# Substitutions in a nanobody designed against a BsuPI domain protein

The target is the intracellular proteinase inhibitor BsuPI domain-containing protein from Mariniphaga sediminis.

Target sequence (possibly a single domain): MDEKTKKKQCCLFAFLDVWDSSFAPGCTIDVPVHIINDTCEKWNGFIELSVMFEGEKVNRQNISCELAGLGKEVYEEKMKLPSEKGKYELVAEITYNSESVKSIRDFKIK

Starting nanobody, numbered sequentially: DVQLQASGGGSVQAGGSLRLSCVASQNIFANSVAGWYRQVPGSQRERVALIIDGGTKYAGSVEGRFTISRDNAKNSIYLQMNNLKPEDSAVYYCRALDDGDYWGQGTQVTVSS

Here is the predicted structure of the unmutated complex.
Amino acid sequence: MDEKTKKKQCCLFAFLDVWDSSFAPGCTIDVPVHIINDTCEKWNGFIELSVMFEGEKVNRQNISCELAGLGKEVYEEKMKLPSEKGKYELVAEITYNSESVKSIRDFKIK
Amino acid sequence: DVQLQASGGGSVQAGGSLRLSCVASQNIFANSVAGWYRQVPGSQRERVALIIDGGTKYAGSVEGRFTISRDNAKNSIYLQMNNLKPEDSAVYYCRALDDGDYWGQGTQVTVSS
Repeated sequence: MDEKTKKKQCCLFAFLDVWDSSFAPGCTIDVPVHIINDTCEKWNGFIELSVMFEGEKVNRQNISCELAGLGKEVYEEKMKLPSEKGKYELVAEITYNSESVKSIRDFKIK
Repeated sequence: DVQLQASGGGSVQAGGSLRLSCVASQNIFANSVAGWYRQVPGSQRERVALIIDGGTKYAGSVEGRFTISRDNAKNSIYLQMNNLKPEDSAVYYCRALDDGDYWGQGTQVTVSS
């Protein structure tokens, strides 16, 4: 049935537009967060943007979002990175229909 | 190469205190993720305490009883362990993580009833 097929394709997507994989300790970086609403309905919610170290959230912030049906937006965020050298993940997460959608970028602080 | 030397373990009765020390051969703790982990034979090594992002994080089982600290002048981190329980008995390992992943040799903590 067409509706079941369209249901599988109608969702929210987040995409971290961060391509550098290495940063200076304690720097503040620009984090463009793209979101795509592939549903036909307006969506109100938030994106949680966080820095992770081996499963621990070491920094987090919420982005309040309002997005028209079939809309796209870019939220220009700034995030202060940890001062400690190491391997980290930058994560954008949204919850939609009780499900989590994530975009993840590995990076190092050198 | 960086080497970490853990010390301060020993035997203590329940309710007692111990202070673990970890000395690095180089100034590594100032700008690295640093922490203490513990392992009971037959189990996975578990994270006990971390210094990360200018703050500290603790396992729930030790929250309020253990304190991690760092002394950059001495290239050292410490774990103050208060109100020790028999379930805290383990080998304790210090760790520093930057470009490399460095572990101390471990120090045994034994808490008796």

Every structure and binding verdict here comes from computation, not from experimental measurement.

## 1. Asp98Asn

Asp98Asn vs. the starting design on predicted binding: advantage to the variant, which became the working design. The start had no reliable docked position, whereas the variant settled with Asn98, in CDR3, just brushing target Lys85. So light a touch hardly explains the gain, although shedding a negative charge may have helped near the target's glutamates.

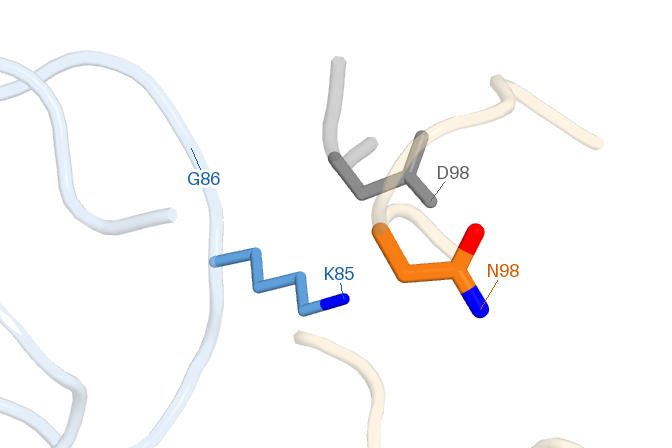
Asp98Asn near target Lys85 and Gly86, with the old side chain gray, the new one orange and target residues blue. Dashes in these pictures mark polar contacts in a single prediction; the discussion ignores those that don't recur across predictions.

## 2. Val33Asp + Leu50Arg + Leu97Ile + Asn98Asp

These substitutions left the binder's predicted hold far looser than the working design's. Val33 (CDR1), Leu50 (CDR2) and Leu97 (CDR3) had all rested against target Phe53, and the variant no longer docked convincingly. Putting charges around an aromatic ring was probably costly, but the helpful Asn98 was also undone.

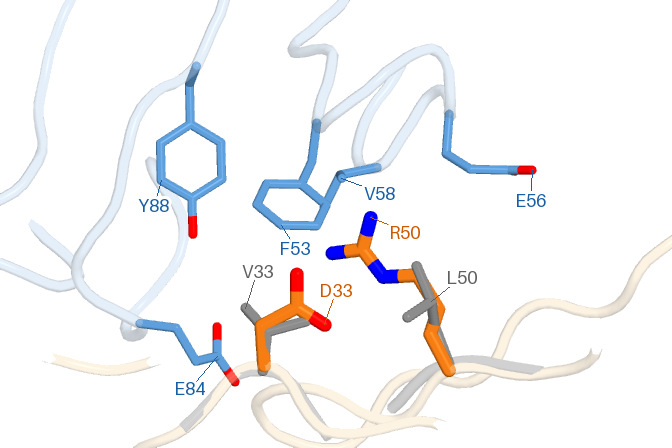
Val33Asp and Leu50Arg by target Phe53, Glu56 and Glu84, with the variant overlaid on the earlier pose.

## 3. Lys57Phe

I'd call Lys57Phe a heavy loser for predicted binding. The binder's Lys57, in CDR2, had hydrogen-bonded to the backbone of the target's own Lys57. Phenylalanine's side chain cannot do that, and no dependable pose remained, so this design may have relied on the bond.

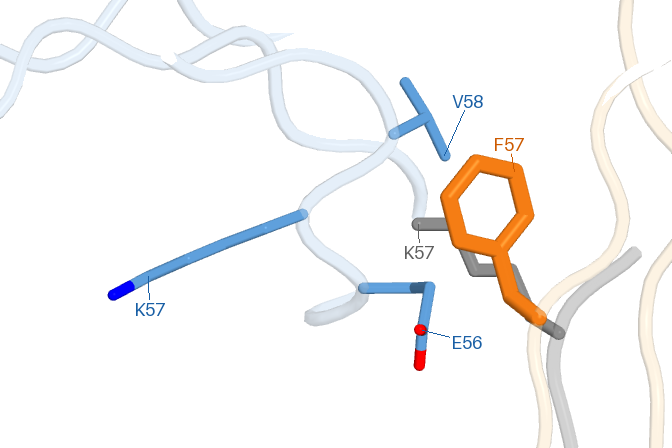
Lys57Phe beside target Glu56, Lys57 and Val58.

## 4. Val33Asn + Ile52Val

This pair vs. the working design: a large predicted advantage to the working design. Val33 had lain against target Phe53 and Glu84, and CDR2's Ile52 against target Phe53, Val58 and Tyr88. Making one polar and the other shorter plausibly weakened a shared hydrophobic patch, and the docking became uncertain.

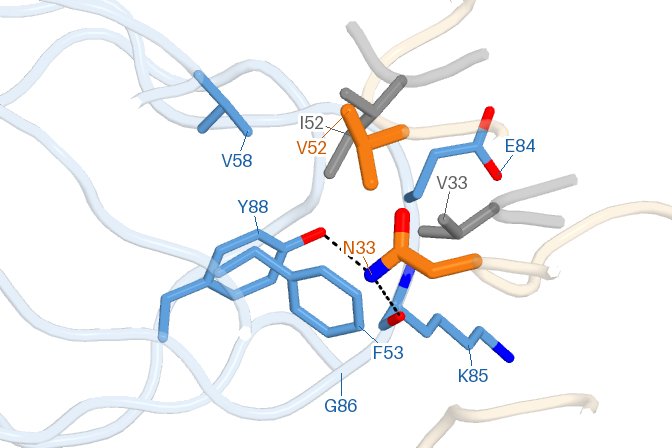
Val33Asn and Ile52Val among target Phe53, Val58, Glu84 and Tyr88.

## 5. Ile52Val + Asp53Ser + Lys57Phe + Asn98Asp

This set loosened the modelled hold relative to the working design and left no clear pose. The binder's Asp53, in CDR2, had nestled against target Val58 and Pro82 and made a backbone hydrogen bond to target Glu84, despite their like charges. Serine removed that repulsion, but any benefit was hidden among the other changes, two of which were already known to hurt alone.

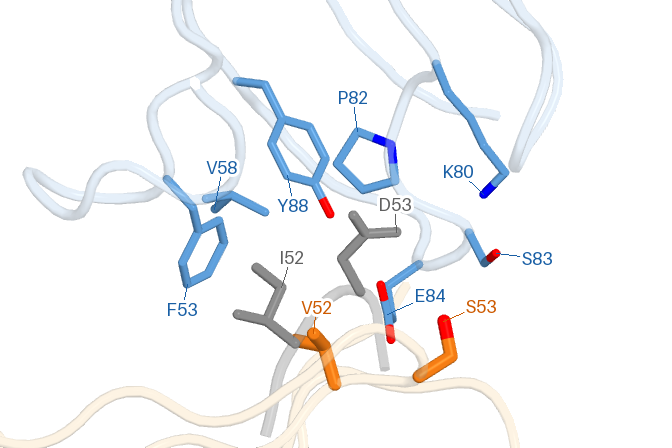
Asp53Ser and Ile52Val near target Phe53, Val58, Pro82 and Glu84, with the variant overlaid on the earlier pose.

## 6. Leu50Ile + Gly54Arg

I'd call this CDR2 pair a loser for expected binding. Leu50 had leaned on target Phe53, while Gly54 only grazed target Glu84. Arginine might seem a natural partner for that glutamate, yet the variant found no trustworthy placement. Either its bulk or isoleucine's different branching could have been responsible.

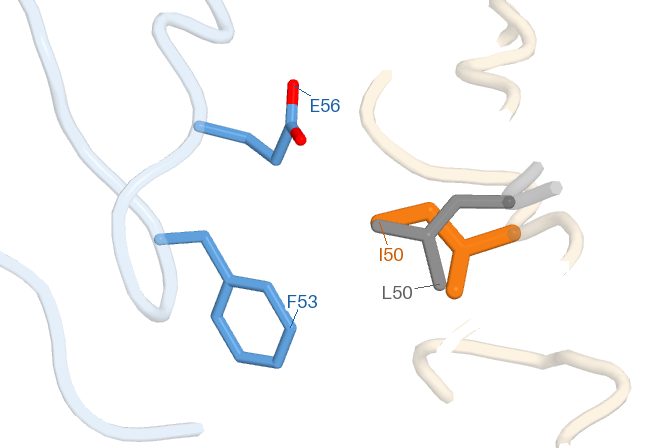
Leu50Ile next to target Phe53 and Glu56.

## 7. Val33Ala + Gly54Ser

Val33Ala + Gly54Ser vs. the working design on computed binding: advantage to the working design. Again the docking was unresolved. Alanine offered less surface to target Phe53 and Glu84 than valine had, and serine may have restricted a backbone turn that glycine allowed.

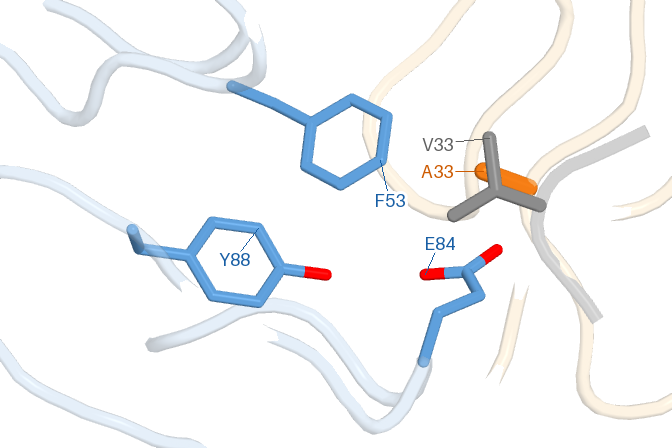
Val33Ala facing target Phe53, Glu84 and Tyr88.

## 8. Ala30Pro + Asn31Thr + Leu97Thr

These three left the predicted hold far tighter, and the variant became the working design. In CDR1, Asn31 had only skimmed target Glu84, whereas Thr31 formed a backbone-to-backbone hydrogen bond with target Lys85. Position 30 stayed clear of the target, though proline may have stiffened the loop. Thr97 kept leucine's contact with target Phe53.

The gain came despite a lost salt bridge between binder Asp99 and target Lys85. The new backbone bond is an attractive explanation, but no substitution was tested separately.

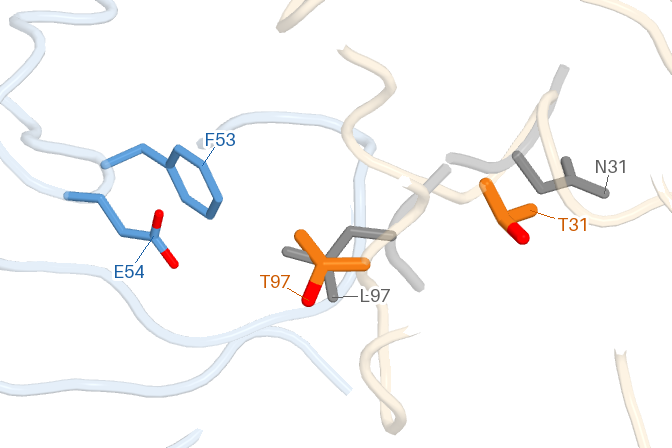
Leu97Thr and Asn31Thr, with target Phe53 and Glu54.

## 9. Val33Pro

I'd call Val33Pro a loser for predicted binding against this working design. Proline covered target Phe53 and Glu84, as valine had. Binder Leu50 picked up target Glu56, and Ile52 picked up target Tyr88. Binder Asp53 gained a hydrogen bond to the target's Ser83 backbone while moving away from its Val58 and the charge of its Glu84. These mostly favorable-looking shifts don't explain the decline.

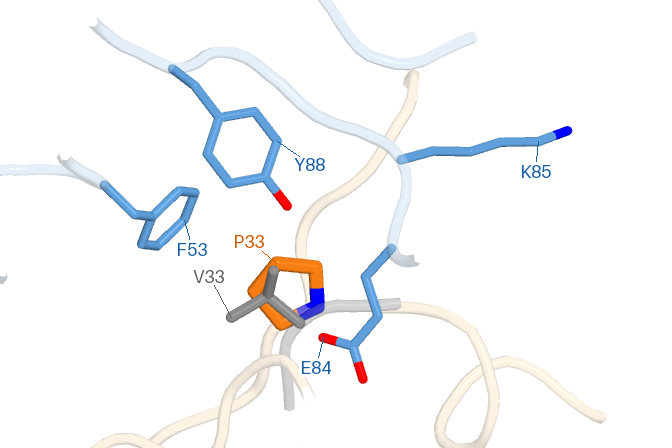
Val33Pro against target Phe53, Glu84, Lys85 and Tyr88.

## 10. Ser32Asp + Arg95Ser

This pair vs. the working design: a wide predicted advantage to the working design. Arg95, in CDR3, had formed a salt bridge with target Glu54, while serine there made no lasting contact. The binder adopted a different pose, in which CDR1's Asp32 sat near the like-charged target Asp38; Ser32 had lightly touched target Glu84. Losing the bridge probably removed an anchor.

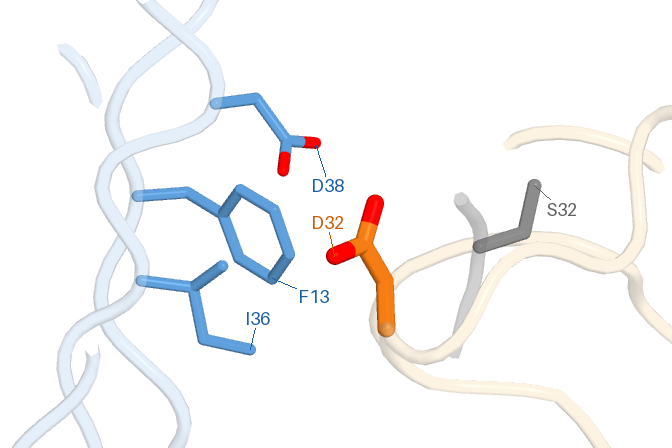
Ser32Asp near target Phe13, Ile36 and Asp38, with the old binder overlaid on the new pose.

## 11. Pro30Ala + Lys57Tyr + Thr97Val + Asn98Asp

Together these left the computed hold looser than the working design's. Tyr57 traded lysine's hydrogen bond for packing against target Glu56 and Val58, showing that an aromatic ring could be accommodated. Val97 stayed on target Phe53, Asp98 remained marginal to target Lys85 and Gly86, and Ala30 stayed out of contact.

Binder Arg70 gained a salt bridge to target Glu84, and binder Asp53 left target Val58 and hydrogen-bonded to target Ser83. The contacts reveal no obvious culprit, though the reversals at 30 and 98 are suspects.

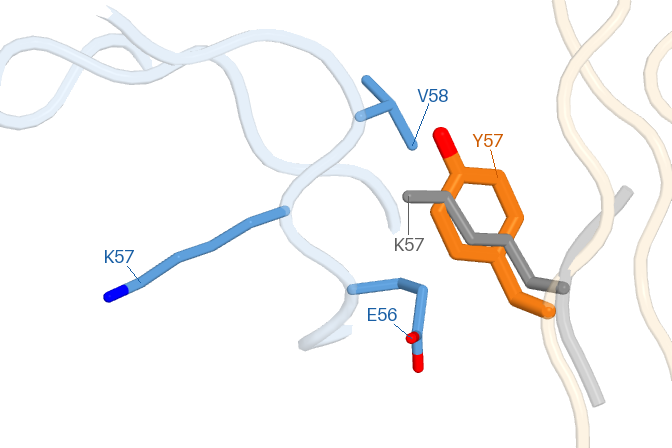
Lys57Tyr alongside target Glu56, Lys57 and Val58.

## 12. Ser32Thr + Gly54Thr + Thr97Asn

I'd call this trio a big loser for modelled binding. Thr54 added a hydrogen bond to the backbone of target Val58, Thr32 stayed peripheral to target Glu84, and Asn97 still met target Phe53. However, binder Ile52 slid off Phe53 toward target Pro82 and Glu84, binder Asp53 lost target Val58, and Leu50 reached target Glu56. The new bond may have come at the expense of better hydrophobic packing.

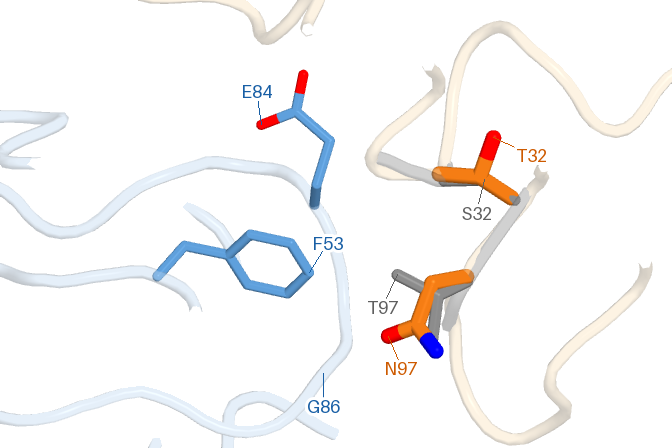
Thr97Asn and Ser32Thr near target Phe53, Glu84 and Gly86.

## 13. Ile52Val + Asp53Leu

Ile52Val + Asp53Leu vs. the working design on predicted binding: a large advantage to the working design. Ile52 had covered target Phe53 and Val58, with binder Asp53 tucked against the target's loop at Pro82 and Glu84. The variant had no credible pose. Leucine removed a charge conflict but may have fitted poorly beside this largely polar loop.

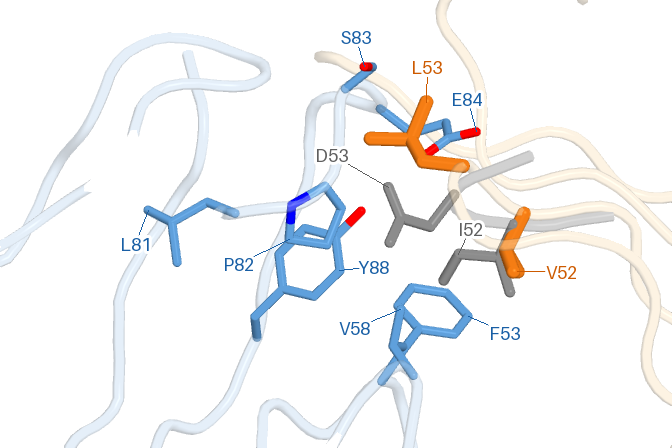
Asp53Leu and Ile52Val by target Phe53, Val58, Pro82 and Glu84, with the variant overlaid on the earlier pose.

## 14. Ala34Val + Ile52Val + Gly55Leu + Lys57Phe

This set tightened the predicted hold and was carried forward as the working design. In CDR2, Leu55 reached target Val58 where glycine had made no steady contact, and Phe57 lay against target Glu56 instead of making lysine's hydrogen bond. Val52 kept target Val58 but lost target Phe53, while CDR1's position 34 remained outside the interface. Binder Asp53 bonded to the target's Ser83 backbone, and binder Asp99 regained target Lys85.

Lys57Phe had done badly alone in variant 3. Here, a broader hydrophobic face on the target strand, or the substitutions kept from variant 8, may have made the hydrogen bond dispensable.

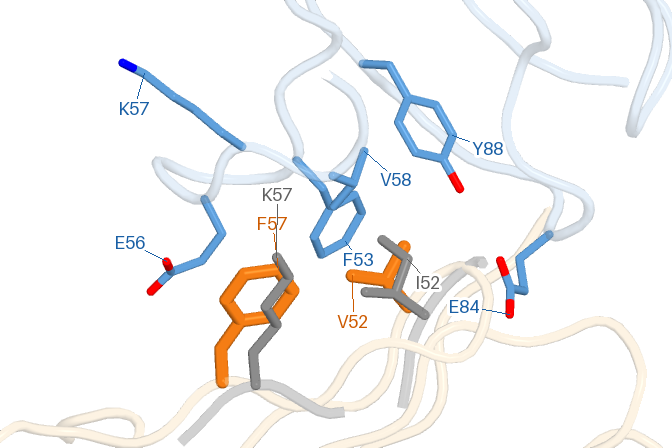
Ile52Val and Lys57Phe with target Phe53, Glu56, Lys57 and Val58.

## 15. Val33Ile + Val52Thr

I'd call this pair a severe loser for expected binding. Val33's contacts with target Phe53 and Glu84, and Val52's with target Val58, gave way to an uncertain pose. Isoleucine may have crowded a snug site, while threonine brought a hydroxyl to a nonpolar contact.

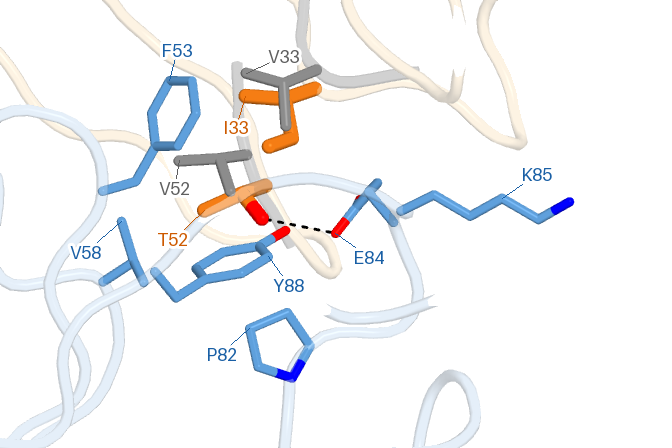
Val33Ile and Val52Thr among target Phe53, Val58 and Glu84.

## 16. Val33Ile + Gly54Asn + Arg95Gln

These three vs. the working design: the predicted advantage went to the working design, by a long way. No stable placement emerged. Glutamine lacked the charge for Arg95's bridge to target Glu54, and the other substitutions added bulk near target Phe53 and Glu84. Any of them could have contributed.

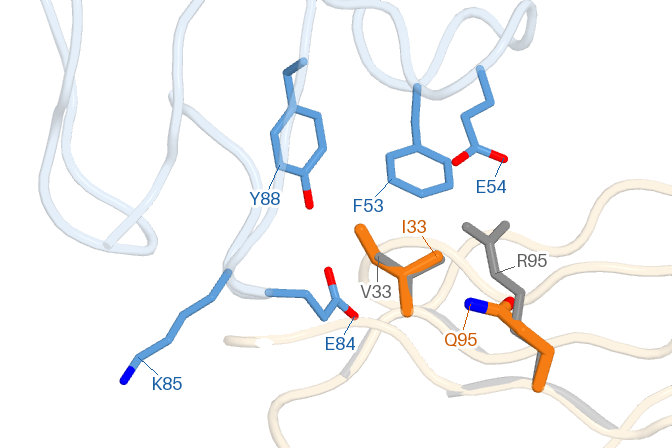
Val33Ile and Arg95Gln near target Phe53, Glu54 and Glu84, with the variant overlaid on the earlier pose.

## 17. Val33Pro + Thr97Val

This pair left the modelled hold tighter and became the working design. Pro33 preserved the contacts with target Phe53 and Glu84, while Val97 eased off Phe53, only brushing it and target Lys85 and Gly86. Binder Val52 now reached Phe53 as well. Binder Asp53 no longer sat close to Glu84's charge, although binder Asp99 lost its bridge to Lys85.

Val33Pro alone had hurt in variant 9, also with that charge relief, so the gain probably depended on Val97 or the substitutions kept from variant 14.

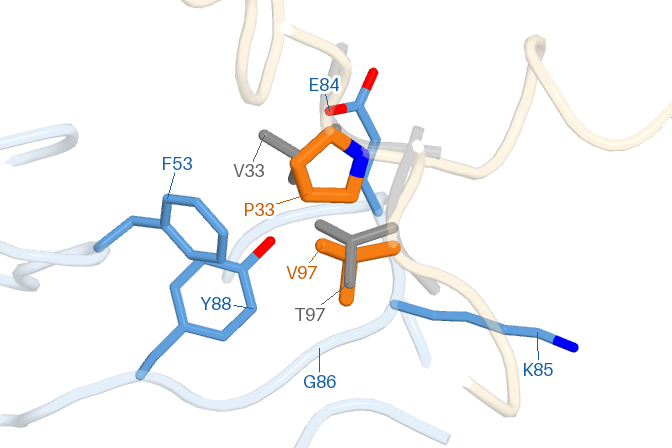
Val33Pro and Thr97Val around target Phe53, Glu84, Lys85 and Gly86.

## 18. Pro33Thr + Phe57Gln + Arg95Phe

I'd call this combination a major loser for predicted binding. It replaced the residues that had covered target Phe53 and Glu84 (Pro33), lain across target Glu56 and Val58 (Phe57), and paired with target Glu54 (Arg95). With two nonpolar side chains made polar and a charge removed, the binder had no well-defined pose, and the blame cannot be divided.

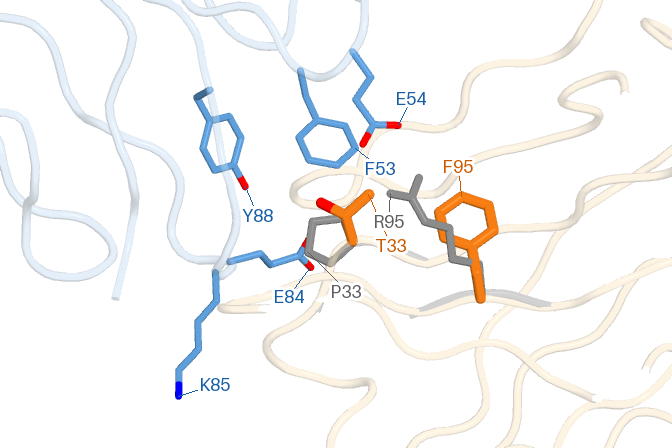
Pro33Thr and Arg95Phe by target Phe53, Glu54 and Glu84, with the variant overlaid on the earlier pose.

## 19. Arg95Ser

Arg95Ser vs. the working design on computed binding: a large advantage to the working design. Serine was too short and uncharged to keep the salt bridge with target Glu54, and the docking became unreliable. This isolated substitution supports the idea that losing Arg95 also hurt variants 10, 16 and 18.

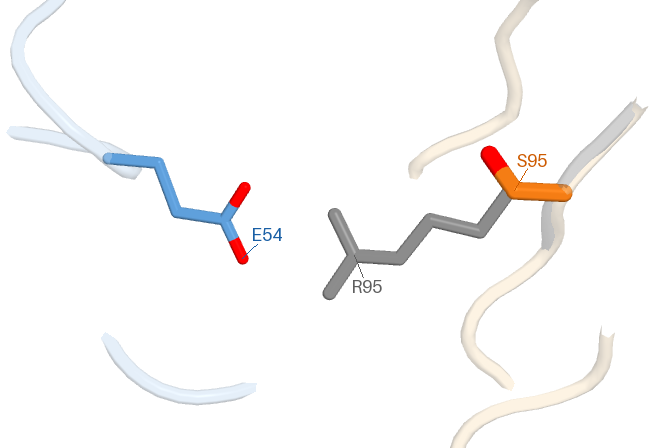
Arg95Ser opposite target Glu54, with the variant overlaid on the earlier pose.

## The resulting design

Variant 17 was the best overall, with a confidently modelled interface and far better predicted binding than the start. It carried Ala30Pro + Asn31Thr + Val33Pro + Ala34Val + Ile52Val + Gly55Leu + Lys57Phe + Leu97Val + Asp98Asn.

Final sequence: DVQLQASGGGSVQAGGSLRLSCVASQNIFPTSPVGWYRQVPGSQRERVALIVDGLTFYAGSVEGRFTISRDNAKNSIYLQMNNLKPEDSAVYYCRAVNDGDYWGQGTQVTVSS

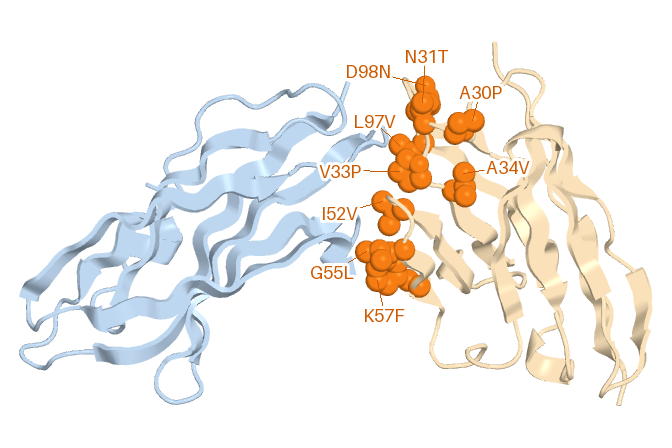
The whole final complex, with the target pale blue, the binder pale orange and side chains that differ from the start as orange spheres.

## What this target wants from a binder

The predictions favored nonpolar cover for the target's strand residues. Binder Pro33, Leu50 and Val52 surrounded target Phe53, while Val52, Leu55 and Phe57 covered target Val58. Position 33 did best with compact valine or proline, although proline, like Phe57, appeared in an improved design only alongside other substitutions.

They also favored positive charges facing the target's glutamates. Binder Arg95, paired with target Glu54, had the clearest support. In the framework, Arg47 bridged to target Glu54 and Glu56, and Arg70 to target Glu84, though neither was varied.

Along the target's Pro82 to Lys85 loop, the favored arrangement used backbone hydrogen bonds, from binder Thr31 to Lys85 and from binder Asp53 to Ser83 and Glu84. Neutral asparagine was preferred to aspartate at binder position 98.

The predictions argued most directly against removing Arg95. With less certainty, since these changes came in groups, they disfavored replacing binder Asp53 or Gly54 and putting polar or charged side chains at binder positions 33, 50 and 52.